Side-chain changes in a minibinder against YtxJ

The target was the bacillithiol system redox-active protein YtxJ from Myroides.

Target sequence: MNWIELTETAALSEVIANTSTKPCIIFKNSTTCYISKMALRNFERSFTNPTEVACYMVDVKKDRLVSLDIADRFQVQHESPQLLIIADGKVVFHTSHEGIDGVETEKLLLRL

Starting binder sequence: MEERLRKFIKKEFKDDRKAMKIMFMILYYLMEVMGGNLTEEIKEQIIKEVPKEKRKKARKFLDKSLEVQKEER

The predicted pose of the binder on its target:
Amino acid sequence: MNWIELTETAALSEVIANTSTKPCIIFKNSTTCYISKMALRNFERSFTNPTEVACYMVDVKKDRLVSLDIADRFQVQHESPQLLIIADGKVVFHTSHEGIDGVETEKLLLRL
Amino acid sequence: MEERLRKFIKKEFKDDRKAMKIMFMILYYLMEVMGGNLTEEIKEQIIKEVPKEKRKKARKFLDKSLEVQKEER
Repeated sequence: MNWIELTETAALSEVIANTSTKPCIIFKNSTTCYISKMALRNFERSFTNPTEVACYMVDVKKDRLVSLDIADRFQVQHESPQLLIIADGKVVFHTSHEGIDGVETEKLLLRL
Repeated sequence: MEERLRKFIKKEFKDDRKAMKIMFMILYYLMEVMGGNLTEEIKEQIIKEVPKEKRKKARKFLDKSLEVQKEER
């Protein structure tokens, strides 16, 4: 997996604008949390990125402002781990913890 | 060890799909990353990190995991 780190809130506006051309995914991650590590490993095992969307990662502790800006901007409760799919500037799907699944994410992206 | 714990998850949590998914996710990590070597300390940390309403079920699974681990050593 080729993750792009989102470390500044200024970058988020550009990421959202680019989704008018192609969807993206955002994964909120905590590197010190077992459940977050488990969810990430489970996702990477099955997700092949068939539509070649940009995959962004946010470290919810190191880059807390970015993580909270996502929650505020999209009016989606902050969770960690959390996966969001953004299309046309909108969150079209979000899930957390055990709901994060690579196969299901591929299916959703293929319908967009 | 893995097969015994898979059967436990399917039987014990059959009526709670979300709990079953969490426990399978934990089992995979336990086997692939931890080499089947769970400790009491790691058990307690994982329990704190699962959703509050699933913590009793997570403890039940992780206690079983430690039991099976001891039996197969």

Every structure and every effect on binding described here was a computational prediction, and none was measured.

Mutant 1. With V50L, predicted binding rose over that of the starting design. Binder V50 sat in a loop against target I35, and leucine kept that contact, while elsewhere binder K54 gained a salt bridge to target E98. The longer hydrophobic side chain may have fitted I35 better, or the benefit may have come through the new charge pair. This mutant became the baseline, the design on which further changes were made.

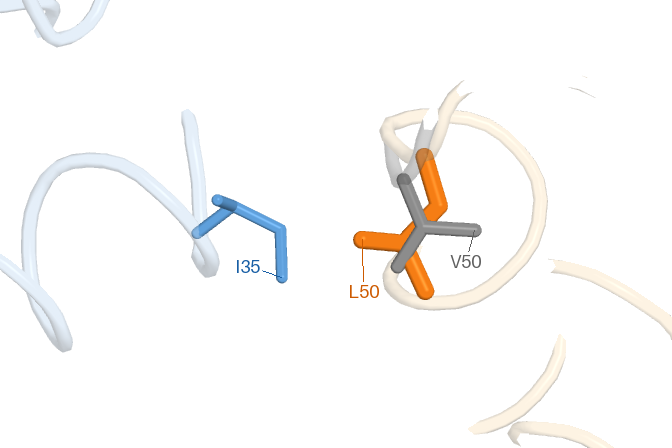
V50L beside target I35, with the old side chain in gray, the new one in orange and the target in blue. Throughout, dashed lines are the polar contacts of just the one model drawn; some don't hold up in repeat predictions, and the text doesn't count them.

Mutant 2. The Y28F mutant was about level with the baseline in predicted binding. On binder helix 2, tyrosine and phenylalanine both lay against target R41 and R45. The two differ only by a hydroxyl, which suggested that this group added little. The change was not kept.

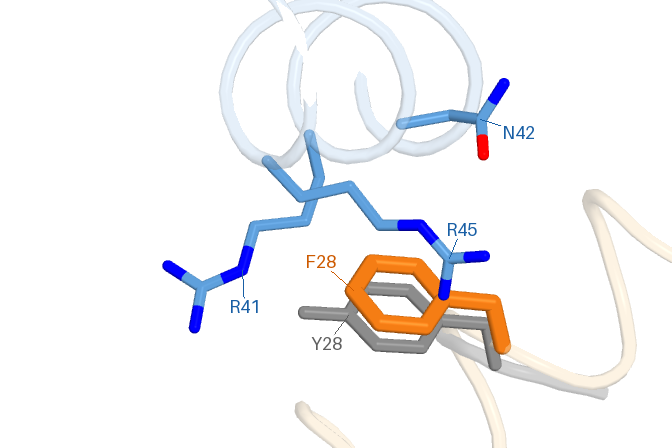
Y28F with target R41, N42 and R45.

Mutant 3. I46N seemed to hurt modelled binding badly. Isoleucine on binder helix 3 had rested against target Y34 and M38, whereas the mutant could not be placed reliably on the target. Asparagine is similar in size but polar, and its amide was probably a poor match for this hydrophobic surface. I46 stayed.

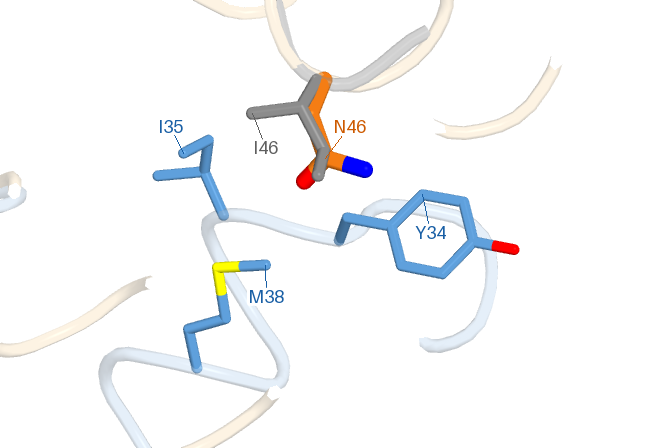
I46N laid onto the earlier design's pose, with target Y34, I35 and M38.

Mutant 4. For this binder, I22R helped predicted binding. Isoleucine on binder helix 2 had touched target E98 but offered nothing to its negative charge. Arginine preserved the contact and added a salt bridge, the likely source of the gain. The baseline now carried I22R/V50L.

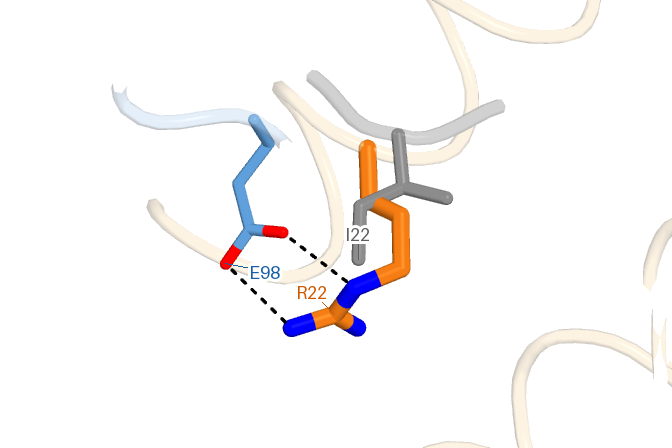
I22R beside target E98.

Mutant 5. Predicted binding stayed about level with K21N. Lysine on binder helix 2 had touched target E98 and formed a salt bridge with target E104, and asparagine kept only the E98 contact. Elsewhere, binder M25 reached target E98, and binder K54 gained a hydrogen bond to target H97. Either the lost bridge was worth little or these contacts made up for it. The baseline kept K21.

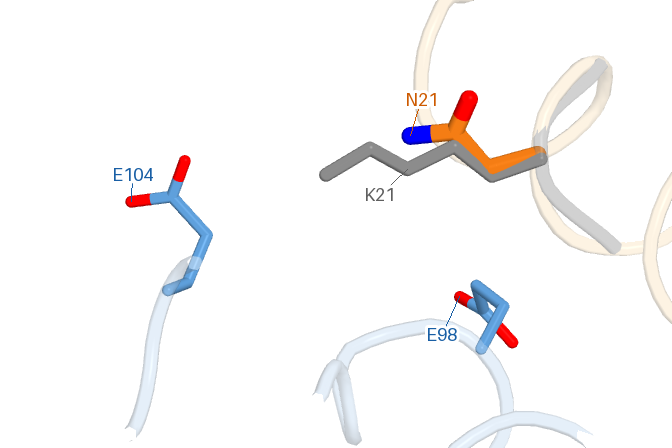
K21N with target E98 and E104.

Mutant 6. The E49H mutant was predicted to be a far weaker binder than the baseline. Glutamate on binder helix 3 had lain against target C33 and Y34 and hydrogen-bonded to the backbone of target Y34 and I35. With histidine, no dependable bound arrangement emerged. Backbone NH groups at the start of a helix are good partners for a carboxylate, and a largely neutral ring probably could not take over that role. The change was dropped.

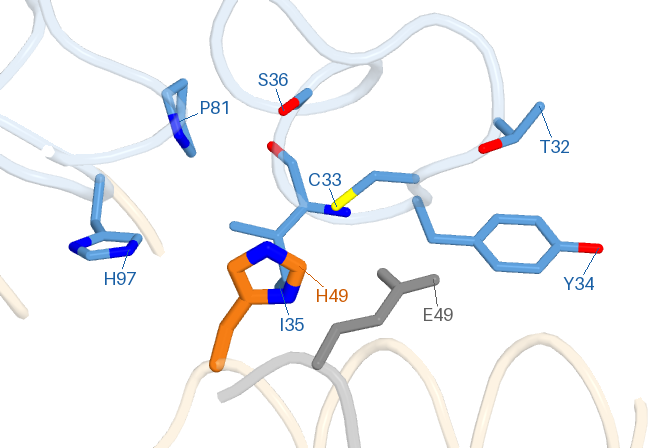
E49H superimposed on the earlier design's pose, with target residues including C33, Y34 and I35.

Mutant 7. Q45V appeared to do great harm to predicted binding. Glutamine on binder helix 3 had leaned on target Y34, and with valine the binder's position on the target became uncertain. Valine is shorter, branches close to the backbone and is less favorable in a helix, so either lost reach or a disturbed helix could have been responsible. The old contact alone did not explain so large a loss. Q45 was retained.

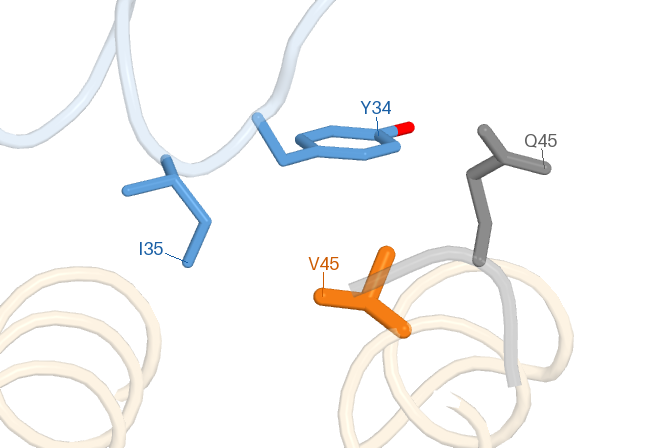
Q45V near target Y34 and I35.

Mutant 8. For this binder, E49D was roughly neutral in predicted binding. Aspartate kept the hydrogen bond to the target backbone at Y34, lost the one at I35, and touched C33 and I35 instead of C33 and Y34. Binder M25 also gained contact with target E98. The shorter side chain evidently sufficed, which pointed to the carboxylate as the important feature. With no clear gain, E49 stayed.

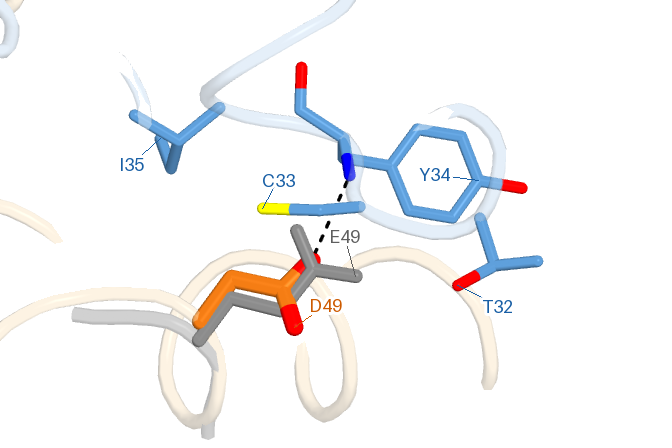
E49D with target T32, C33, Y34 and I35.

Mutant 9. Given I42E, modelled binding held about steady. Isoleucine on binder helix 3 had touched target Y34, and glutamate did the same while adding a hydrogen bond to it. A new hydrogen bond need not bring a net gain, since polar groups give up interactions with water to form it, and that trade may have applied here. The baseline kept I42.

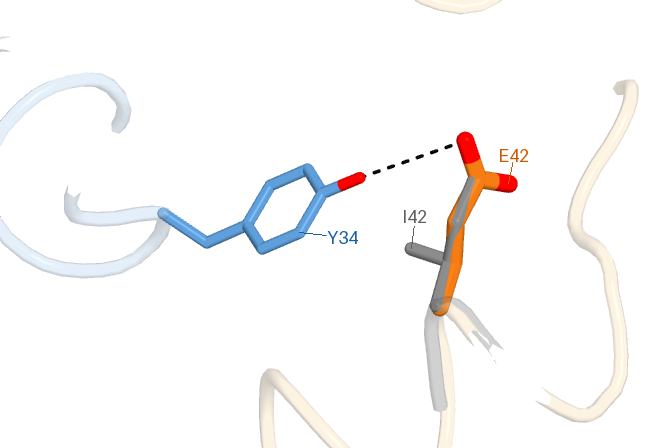
I42E beside target Y34.

Mutant 10. The E49L mutant was a much weaker predicted binder than the baseline. Glutamate had hydrogen-bonded to the target backbone at Y34 and I35, while the leucine version had no trustworthy placement. Leucine offers comparable bulk, but its side chain cannot accept hydrogen bonds, so filling the space was apparently not enough. The change was discarded.

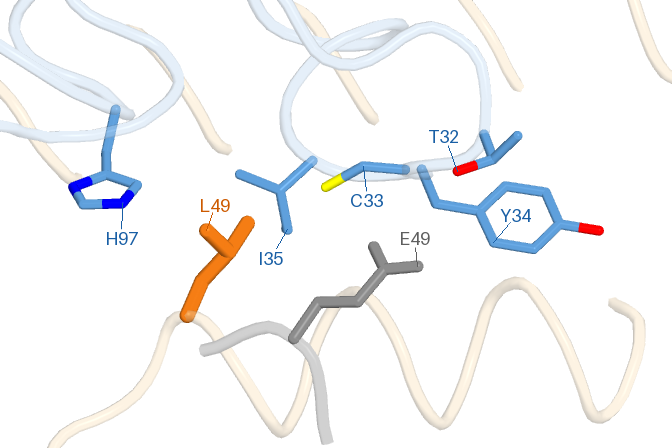
E49L laid onto the earlier design's pose, with target T32, C33, Y34, I35 and H97.

Mutant 11. Y28D seemed to help predicted binding. The tyrosine had lain against target R41 and R45, whereas aspartate only grazed R45. Nearby, binder E32 gained a salt bridge to target R45, and binder M25 picked up target H97 and E98 while losing target N42. Removing the ring may have freed R45 to pair with E32, and the added negative charge probably suited the arginines. A residue could thus lose direct contact while the design as a whole improved. The baseline became I22R/Y28D/V50L.

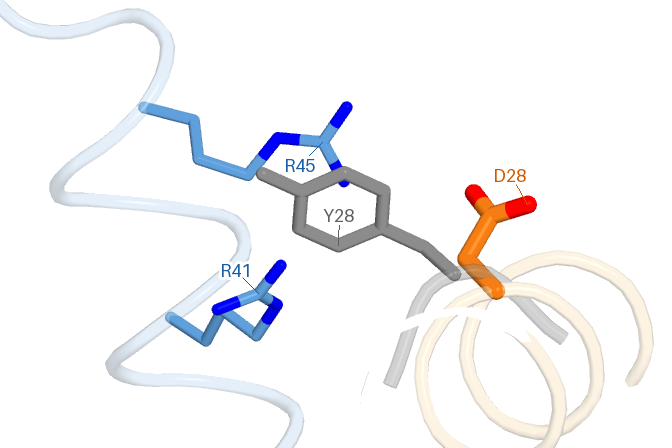
Y28D with target R41 and R45.

Mutant 12. For this binder, M25K hindered predicted binding. Methionine on binder helix 2 had nestled among target M38, A39, H97 and E98. Lysine instead touched target N42 and E98 and hydrogen-bonded to the target backbone at E98 and I100. Those bonds apparently did not repay the lost packing against M38, A39 and H97, or the possible cost of partly burying a charge. M25 stayed.

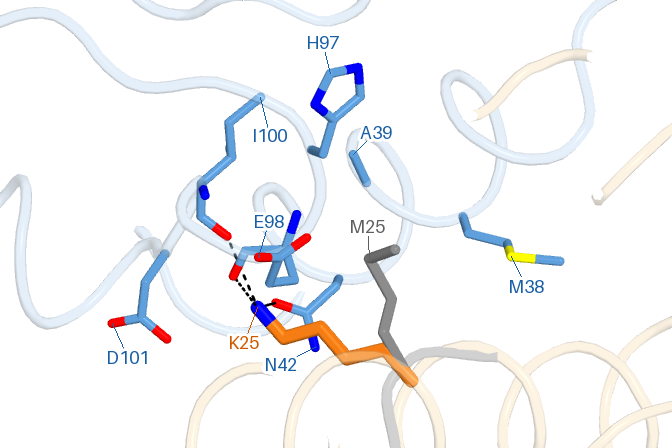
M25K among target residues including M38, A39, N42, H97, E98 and I100.

Mutant 13. Computed binding stayed about level with E32D. Glutamate on binder helix 2 had formed salt bridges with target R41 and R45, and aspartate kept them while also resting against R41. Binder M25 lost its contact with target H97. Charge seemed to matter more than length at binder position 32, and the change was not carried forward.

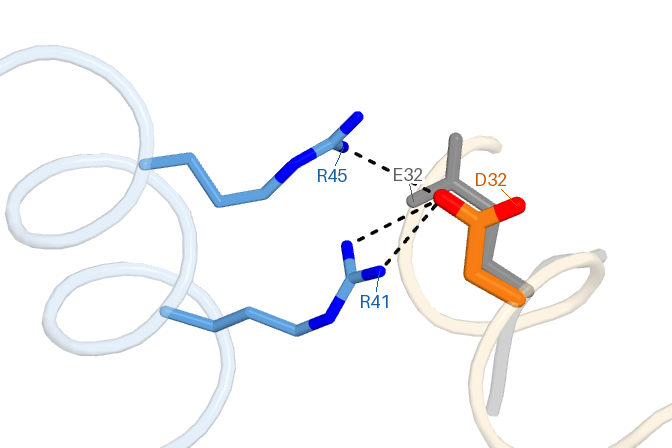
E32D with target R41 and R45.

Mutant 14. The E49R mutant was expected to bind far more weakly than the baseline. Glutamate had engaged the target backbone at Y34 and I35, but arginine gave no reliable complex to inspect. Its positive, hydrogen-bond-donating tip is ill suited to backbone NH groups. Together with the histidine, leucine and aspartate results, this suggested that the position needed an acid. E49 remained.

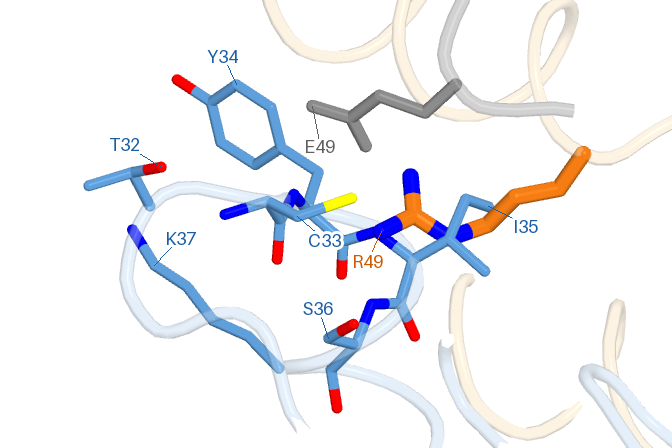
E49R superimposed on the earlier design's pose, with target residues T32 through K37.

Mutant 15. K21R seemed neutral for predicted binding. In this baseline the lysine touched only target E98. Arginine kept that contact, hydrogen-bonded to the E98 backbone and formed a salt bridge with target E104. Since neither losing the E104 bridge with asparagine nor gaining it with arginine made much difference, binder position 21 was probably peripheral. The baseline was unchanged.

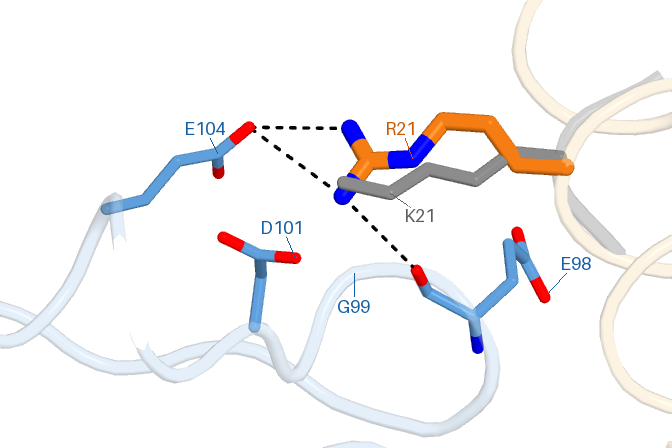
K21R with target E98, G99, D101 and E104.

Mutant 16. For this binder, M25F greatly hindered modelled binding. Phenylalanine touched the same target residues as methionine, namely M38, A39, H97 and E98, so the contacts did not explain the loss. One possibility was that a rigid ring fitted poorly where a slender, flexible chain could adapt. Methionine was kept.

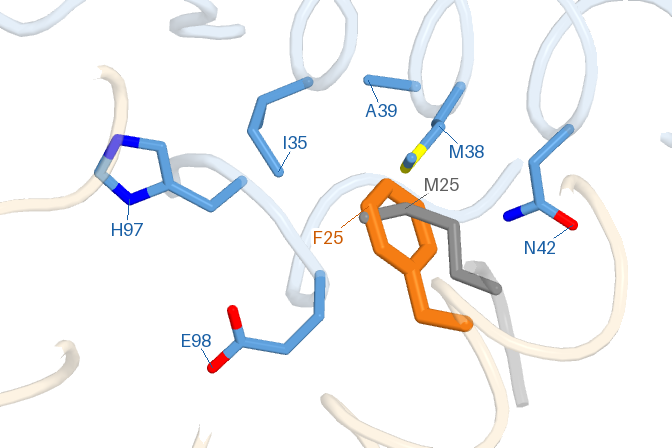
M25F among target I35, M38, A39, N42, H97 and E98.

Mutant 17. With K18H, predicted binding was little changed. Lysine on binder helix 2 only brushed target E98, and so did histidine. The position probably lay too near the rim of the interface for the difference in charge and shape to matter. K18 stayed.

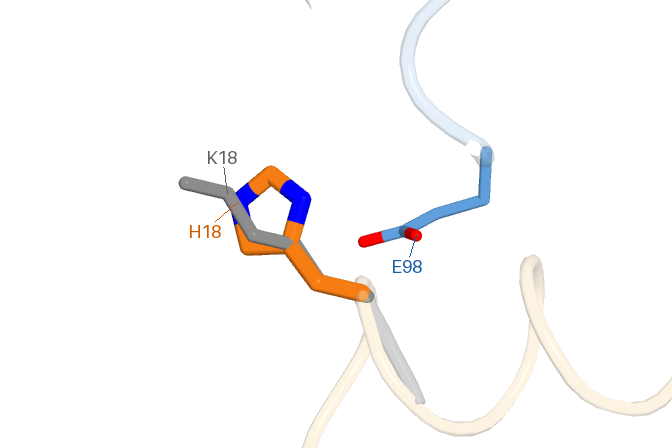
K18H near target E98.

Mutant 18. The I46Y mutant was predicted to bind much more weakly than the baseline. Tyrosine met target Y34, I35 and M38, just as isoleucine had, while binder M25 lost contact with target H97. That small difference hardly accounted for the drop, though the bulky ring and its polar hydroxyl may have unsettled the packing. Read alongside I46N, the result suggested a need for a nonpolar side chain of moderate size. I46 was retained.

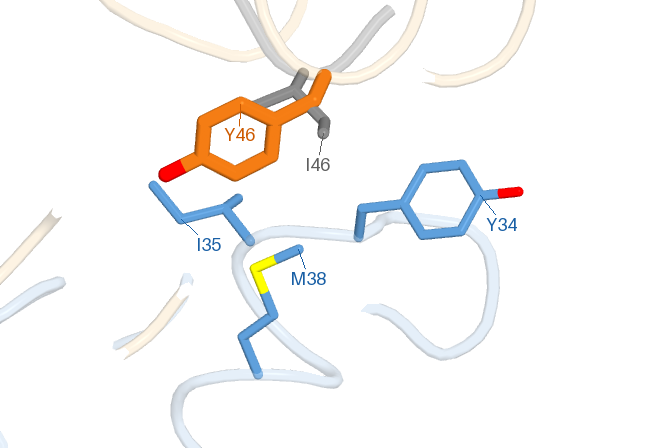
I46Y with target Y34, I35 and M38.

Mutant 19. M25W seemed to hurt predicted binding severely. Tryptophan kept methionine's contacts with target M38, A39, H97 and E98 and added target N42. However, binder K21 lost touch with target E98, and binder K54 lost its hydrogen bond to target H97. The large ring may have pushed neighboring parts of the interface apart, and with the phenylalanine result it suggested that this site did not suit aromatics. The change was dropped.

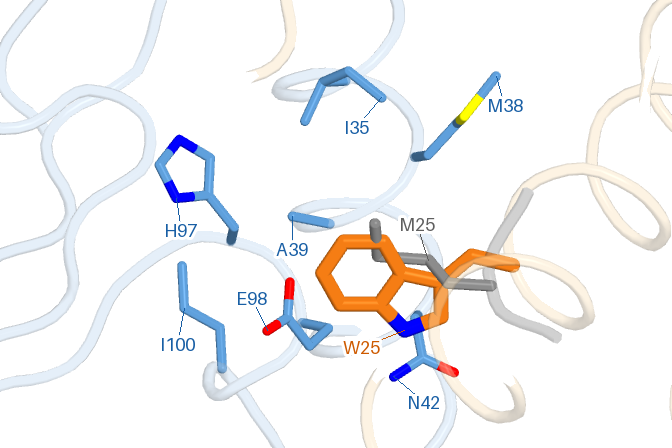
M25W among target residues including M38, A39, N42, H97 and E98.

The best design of the series carried I22R/Y28D/V50L. Its predicted binding was far better than that of the starting design, and its interface was modelled with confidence.

Final binder sequence: MEERLRKFIKKEFKDDRKAMKRMFMILDYLMEVMGGNLTEEIKEQIIKELPKEKRKKARKFLDKSLEVQKEER

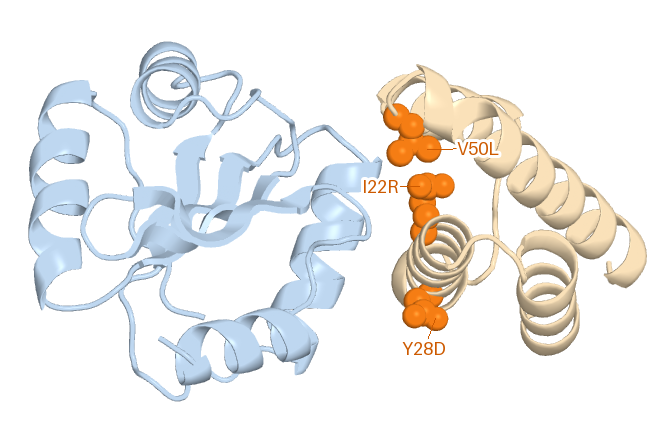
The whole final complex, with the target in pale blue, the binder in pale orange and the side chains changed by I22R/Y28D/V50L as orange spheres.

Taken together, the predictions favored a closely fitted hydrophobic center over target Y34, I35, M38 and A39. Binder position 25 did best with flexible methionine, position 46 with isoleucine, and position 50 with leucine rather than valine. Beside target Y34, binder position 45 strongly preferred glutamine to valine. Binder I26, Y29, V33 and P51 also touched the target but were never varied, so their preferences remained unknown.

Around that center, the predictions favored complementary charges. The target backbone at Y34 and I35 called for an acid at binder position 49, either glutamate or aspartate. Target R41 and R45 paired with either acid at binder position 32 and were better served by aspartate than by an aromatic ring at position 28. Target E98 favored arginine over isoleucine at binder position 22 and also paired with binder K54. Binder positions 18, 21 and 42 tolerated the changes tried, with no clear reward for extra polar contacts.

The binder changes to avoid, according to the predictions, were an aromatic ring or lysine at 25, valine at 45, a polar or bulky aromatic side chain at 46, and loss of the carboxylate at 49.